Client: How does a nanobody grip a surface where oily and aromatic side chains sit among hydroxyls, charges and exposed backbone? Covering the nonpolar parts risks burying polar groups without partners. My target is a DUF3876 domain-containing protein from Bacteroidales, possibly just one domain of it.

Target: MYRKEYIPAQAVDSNFRMADLQGRWKNSFGSPEVEVVRSGHGYRITYSYKTGVSITTRLFRYGGTVFFNLYGWIAIYYDPLRDVLTLSTEGDYYRVED

Starting nanobody: QVQLQESGGGLVQAGGSLRLSCAASGSFSNIIFSGWYRQAPGKEREFVAAIPLGALLIYADSVKGRFTISRDNAKNTVYLQMNSLKPEDTAVYYCAVEERGPRGLVYWGQGTQVTVSS

Structure prediction before any mutation:
């Protein structure tokens, strides 16, 4: 199935820390919610489906770009000015306050 | 709107096999989760198997090695191959799909009965 790739207009800004990505994030297109948490000296991302299933995997950073692998490499972009997280396969996510 | 129809349930002796089908019809967009759940009398509905991201397959520990989930995208159908069935597998089996979209809905089938006799 063909899938759209999302690259934000202010793509790839390396002036953020991995710690800035921590938290829960919701997508306006109805993609699974994601949570980024610190795990030891690294970071993990969790996809959560409304059915109750979740999947957790490790984040990597090479140069200024953040990635994870879930049936292929998925890029993560972050805009610190708007506090918007963008996953290349899912689009924009906005932080969820607890 | 999505309608799901399970089929393939029935009565089988312990050690036997069944193949469940879940056919999706109606108006829908991107399916981002397909899975099977089951509910035995007097128990909570429990997870069995899922395909949440294309070819990634997830199984409950109680069915690993015996059950296989698969999907035929051309037919919009999800299958559950159940081998080495045990009386403990007796339940109503439900398929569930999650559609990607602004309202993000989960659809459930009506269920198909699987009975495993000893």
């Amino acid at each position: 199935m063909y899938r759209k790739e999302y690259i934000p207009a202010q793509a790839v800004d390396s002036n953020f820390r991995m710690a800035d990505l921590q938290g829960r994030w919701k997508n306006s297109f109805g993609s699974p919610e994601v949570e980024v948490v610190r795990s030891g000296h690294g970071y993990r991302i969790t996809y959560s489906y409304k059915t109750g299933v979740s999947i957790t995997t490790r984040l990597f950073r090479y140069g200024g770009t953040v990635f994870f692998n879930l049936y292929g490499w998925i890029a993560i972009y972050y805009d610190p000015l708007r506090d918007v997280l963008t996953l290349s396969t899912e689009g924009d996510y906005y932080r969820v306050e607890d | 709107q999505v309608q799901l129809q399970e089929s393939g349930g029935g009565l089988v002796q312990a050690g036997g096999s069944l193949r469940l089908s879940c056919a999706a019809s109606g108006s829908f967009s991107n399916i981002i989760f397909s899975g099977w759940y089951r509910q035995a009398p007097g128990k909570e509905r429990e997870f069995v198997a899922a395909i949440p991201l294309g070819a990634l397959l997830i199984y409950a520990d109680s069915v690993k090695g015996r059950f296989t989930i698969s999907r035929d995208n051309a037919k919009n159908t999800v299958y559950l191959q159940m081998n080495s069935l045990k009386p403990e597998d007796t339940a109503v089996y439900y398929c569930a799909v999650e559609e990607r979209g602004p309202r993000g809905l989960v659809y459930w089938g009506q269920g198909t009965q699987v009975t495993v006799s000893s």

Consultant: Every structure and binding effect here is computed rather than measured. Numbering runs sequentially along each chain, with no antibody scheme. The target offers Y49, V53 and I55 on strands, a loop carrying K50 and T51, another running through F29, G30, S31 and P32, and Y71 and E90 nearby. Each mutant is compared with the baseline, the best design so far.

Client: What does I32L do, in the binder's CDR1?

Consultant: It is predicted to bind worse. I32 rests against the target's P32 and Y49, whereas the leucine mutant has no reliable placement. Leucine is just as oily but branches farther from the backbone, so shape may matter here. I32 stays.

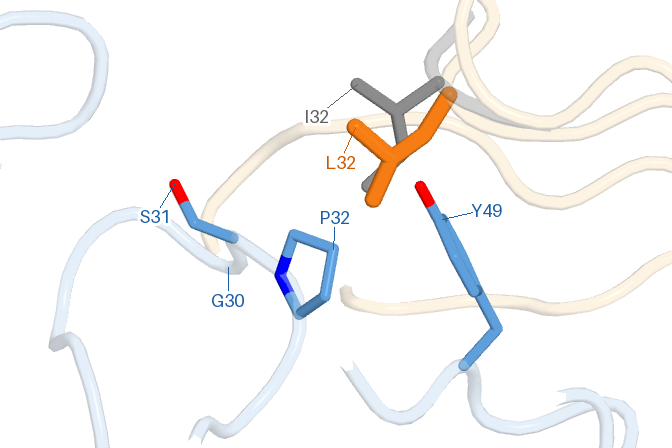
I32L beside target G30, S31, P32 and Y49, with the old side chain gray, the new one orange and target residues blue. Only one of the repeated predictions is pictured each time, with dashes for its possible hydrogen bonds; a bond that most other predictions lack is treated as absent in the text.

Client: And G101E, in CDR3?

Consultant: That mutant is also predicted to bind worse. G101 makes a backbone-to-backbone hydrogen bond with target F29. With glutamate the model settles on no convincing arrangement, so I can only suspect that a long, charged side chain sits poorly by this loop. The baseline stands.

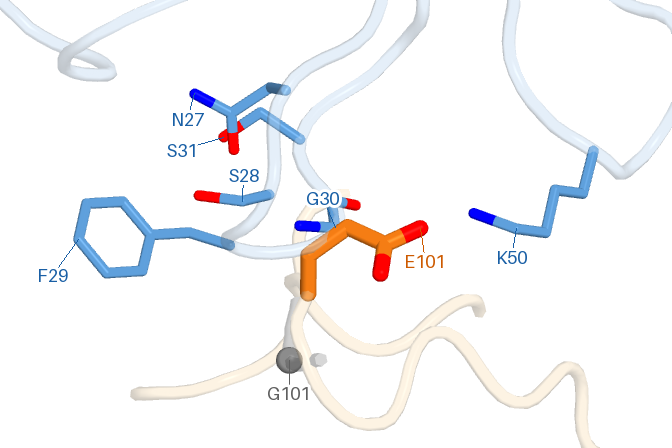
G101E laid onto the earlier design's pose, near target F29, G30, S31 and K50.

Client: How about L53N, in CDR2?

Consultant: The prediction is better binding. Leucine only grazes the target's Y49 and Y71, while asparagine hydrogen-bonds to both and lies against Y71. The binder's L56 also picks up target L70. Tyrosines offer a hydroxyl as well as a ring, which probably makes a small amide the more useful neighbor. L53N joins the baseline.

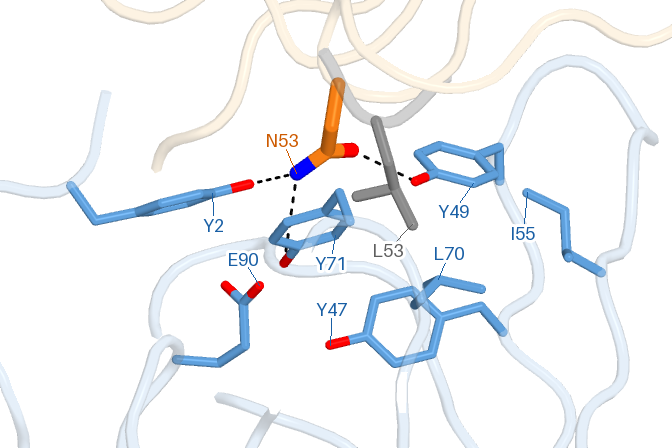
L53N with target Y49, I55, L70 and Y71 among the surrounding residues.

Client: What comes of G101T, in CDR3?

Consultant: This mutant is predicted to bind better. The backbone hydrogen bond to target F29 remains, and one to G30 appears. The binder's I32 now reaches target S31, and its R100 reaches G30. Short, neutral threonine may steady a backbone that glycine leaves flexible, without glutamate's length or charge. G101T is carried forward.

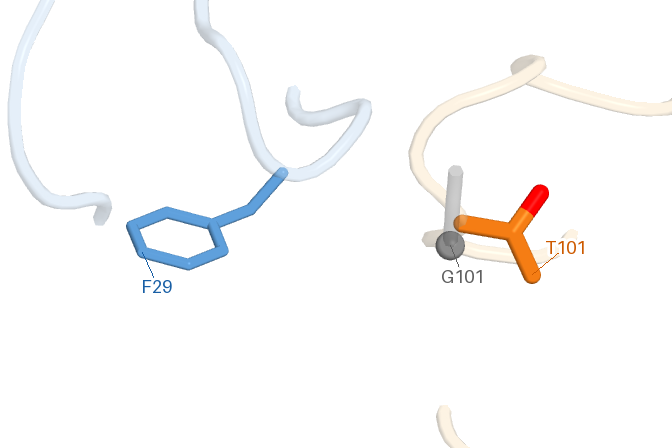
G101T next to target F29.

Client: What about E98I, also in CDR3?

Consultant: Predicted binding is far worse. E98 lies against the target's Y49 and K50 and hydrogen-bonds to the K50 backbone. The isoleucine mutant cannot be placed with confidence. Its side chain cannot accept that bond or complement lysine's charge, which plausibly explains the loss. E98 stays.

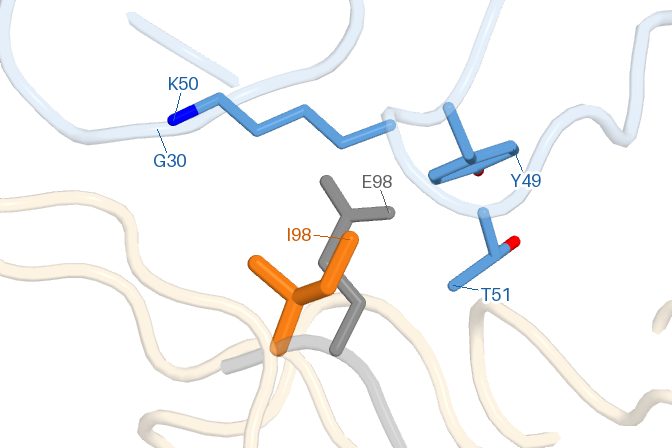
E98I among target G30, Y49, K50 and T51.

Client: Does the CDR3 charge reversal R103D change anything?

Consultant: It is predicted to bind about the same. Arginine just brushes target K50, and aspartate holds no lasting contact. The bond between binder T101 and target G30 disappears, at no evident cost. This position probably lies too far out for its charge to matter much, and the baseline keeps R103.

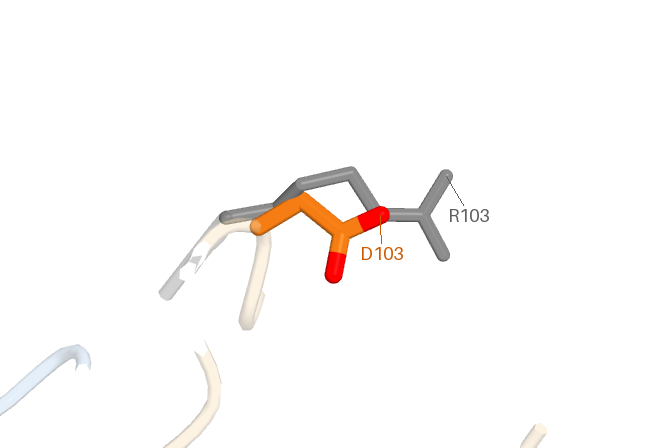
R103D, with no target residue close enough to be drawn.

Client: What happens with I32R, in CDR1?

Consultant: That is predicted to bind far worse. In the baseline, I32 nestles against the target's S31, P32 and Y49, but arginine yields no trustworthy complex. A long, charged side chain seems a poor match for proline and tyrosine rings at such close quarters. The edit is dropped.

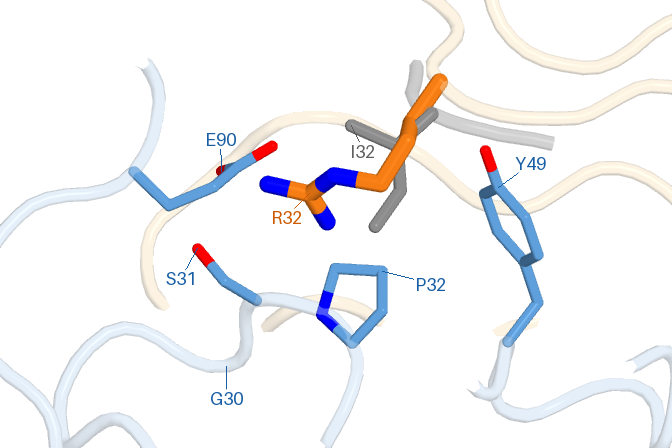
I32R near target S31, P32, Y49 and E90.

Client: And R100T, in CDR3?

Consultant: Far worse binding is predicted. R100 stretches along the target's F29, G30 and S31, hydrogen-bonding to Y6, S31 and the backbone of E90. Threonine merely skims that loop. Binder I32 also loses target S31, and T101 loses its bond to G30. Threonine appears to lack the reach to tie these groups together, so R100 remains.

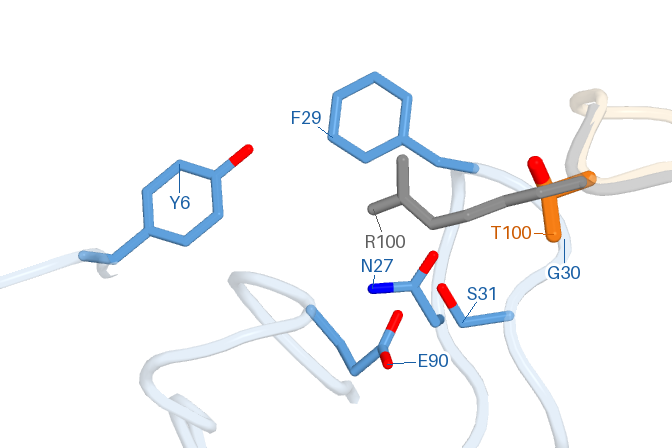
R100T with target Y6, F29, G30, S31 and E90.

Client: How does I32Y fare, in CDR1?

Consultant: It is predicted to bind far worse. Tyrosine still meets the target's P32 and Y49 and adds a hydrogen bond to the G30 backbone, while binder E98 gains bonds to target T51. Yet the binder's R100 and T101 both lose their hold on G30. The larger ring may disturb the fit of CDR3, costing more than the new bonds repay. I32 is kept.

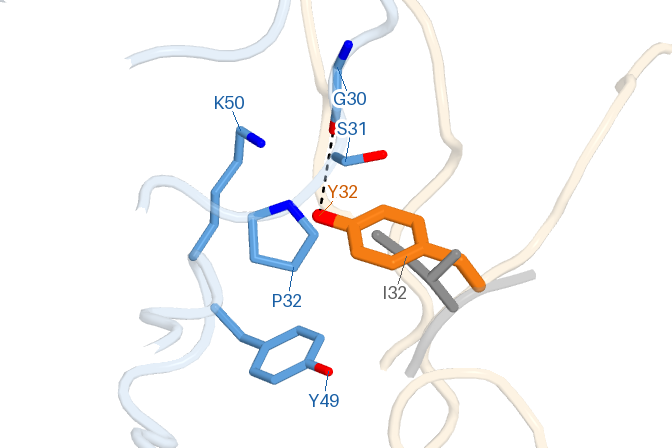
I32Y beside target G30, S31, P32, Y49 and K50.

Client: What does P52D do, in CDR2?

Consultant: The mutant is predicted to bind far worse. Proline sits against the target's Y49 and I55. Aspartate touches and hydrogen-bonds to Y49 but leaves I55. Binder N53 loses its bonds to both tyrosines, and I32 loses Y49. Binder I58 gains target V53 and R100 forms a salt bridge with E90, evidently without compensating. I infer that a carboxylate is unwelcome on this oily patch. The baseline is unchanged.

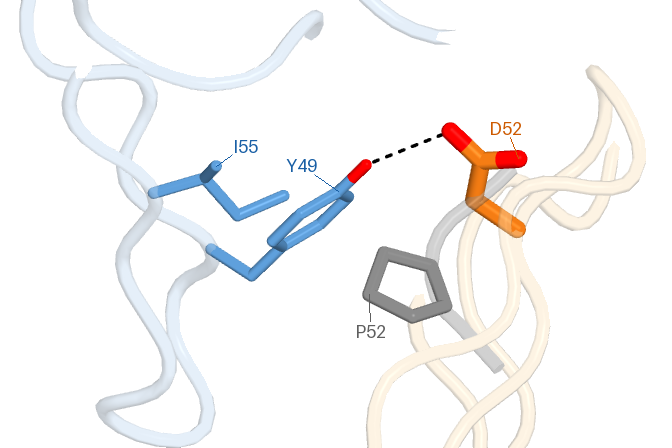
P52D against target Y49 and I55.

Client: And I32K, in CDR1?

Consultant: Its predicted binding is far worse too. Isoleucine's fit against target S31, P32 and Y49 gives way to an uncertain placement. Taken with leucine, arginine and tyrosine, this suggests a spot that prefers a compact nonpolar side chain branched near the backbone. I32 stays.

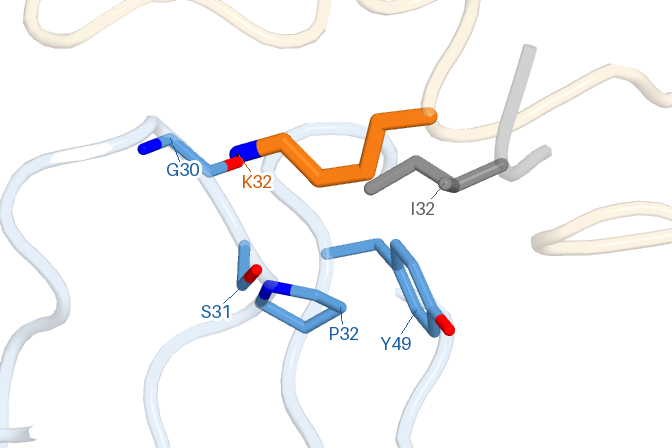
I32K near target G30, S31, P32 and Y49.

Client: What about R100F, in CDR3?

Consultant: It is predicted to bind far worse, and no dependable pose emerges. Phenylalanine has bulk, but its ring cannot replace arginine's hydrogen bonds to target Y6, S31 and the E90 backbone. Since threonine also fares badly, the position probably needs length and hydrogen-bond donors together. R100 is retained.

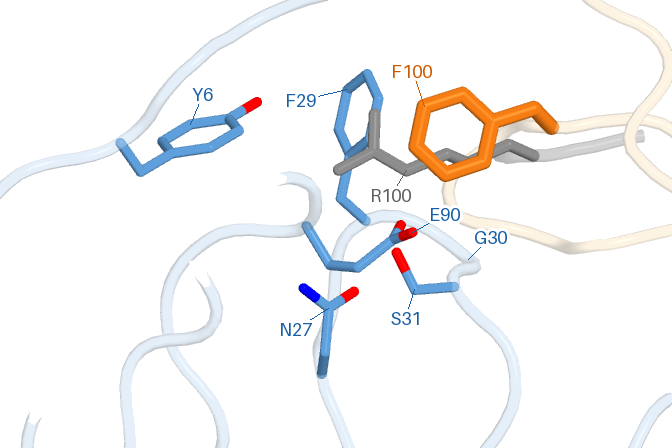
R100F among target Y6, F29, G30, S31 and E90.

Client: How does G104D turn out, in CDR3?

Consultant: Worse binding is predicted. Glycine hardly reaches target K50, whereas aspartate leans on it and forms salt bridges with K26 and K50. Meanwhile binder I32 loses target S31, and R100 and T101 lose contact with G30. Adding a side chain may shift CDR3 enough to outweigh the attractive charge pairing. G104 stays.

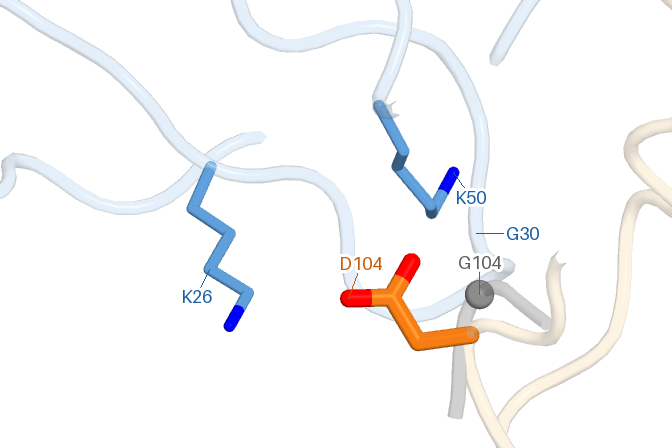
G104D with target K26, G30 and K50.

Client: What is the result of P52L, in CDR2?

Consultant: It is predicted to bind better. Leucine covers the same target residues as proline, Y49 and I55, and binder R100 gains a salt bridge with E90. There are losses too: binder I32 leaves target S31, Y37 loses its bond to the T51 side chain, and N53 its bond to Y71. The salt bridge also appears with P52D, so the contacts alone don't explain the gain. Leucine may simply fill the oily patch more fully. P52L enters the baseline.

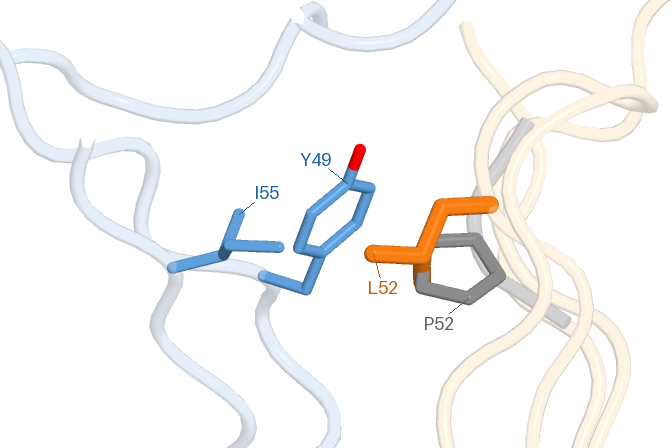
P52L against target Y49 and I55.

Client: And A96D, at the base of CDR3?

Consultant: This one is predicted to bind worse. Alanine sits at the fringe of target T51. Aspartate presses against it, and binder N53 regains its bond to target Y71. Those gains don't account for the result, though crowding a charge against T51 without a hydrogen bond could be costly. A96 remains.

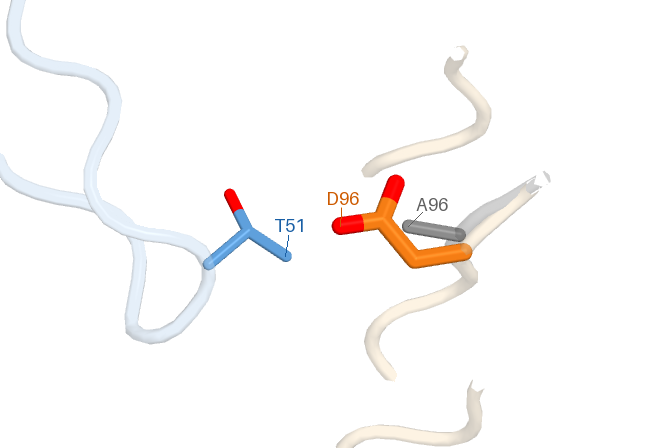
A96D next to target T51.

Client: What does G104F do, in CDR3?

Consultant: The prediction is far worse binding. Where glycine has only a glancing contact with target K50, phenylalanine lies across G30, S31 and P32, and binder R100 no longer rests on S31. The ring may intrude on space that R100 needs. With aspartate also unfavorable, glycine's small size or flexibility seems valuable, and it is kept.

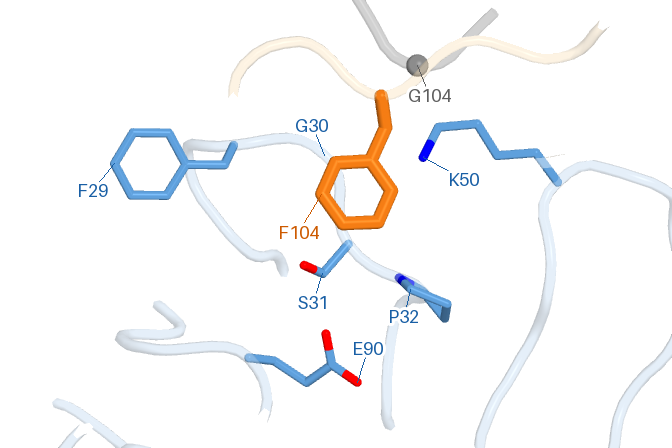
G104F near target G30, S31, P32, K50 and E90.

Client: Which design comes out best overall?

Consultant: The one carrying P52L, L53N and G101T. It is predicted to bind far better than the starting nanobody, and its interface is modelled with confidence.

Best design: QVQLQESGGGLVQAGGSLRLSCAASGSFSNIIFSGWYRQAPGKEREFVAAILNGALLIYADSVKGRFTISRDNAKNTVYLQMNSLKPEDTAVYYCAVEERTPRGLVYWGQGTQVTVSS

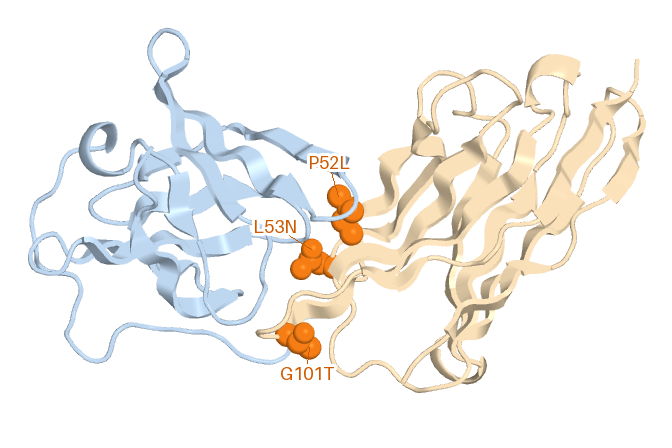
The whole final complex, with the target pale blue, the binder pale orange and the side chains that differ from the start as orange spheres.

Client: So what does this target want from a binder?

Consultant: The predictions favor well-fitted nonpolar cover around target Y49: isoleucine at binder position 32, against P32, and leucine at 52, against I55. Beside them, a small amide at 53 hydrogen-bonds to Y49 and lies on Y71. The binder's F33, Y37, F47, L56 and V106 complete the surface over target K50, T51, V53 and L70, though no mutant tests them.

In CDR3, they favor glutamate at 98 to pair with target K50, arginine at 100 to span the F29 to S31 loop and reach E90, and threonine at 101, whose backbone bonds to F29. Position 103 seems tolerant, while 96 and 104 do best left small.

They disfavor added bulk or charge at 32, and even leucine there, along with acids at 52, 96, 101 and 104, a ring at 104, and replacements that strip the hydrogen bonds from 98 or 100. A new contact is no guarantee of better predicted binding, especially when it unsettles the neighbors' grip on the target.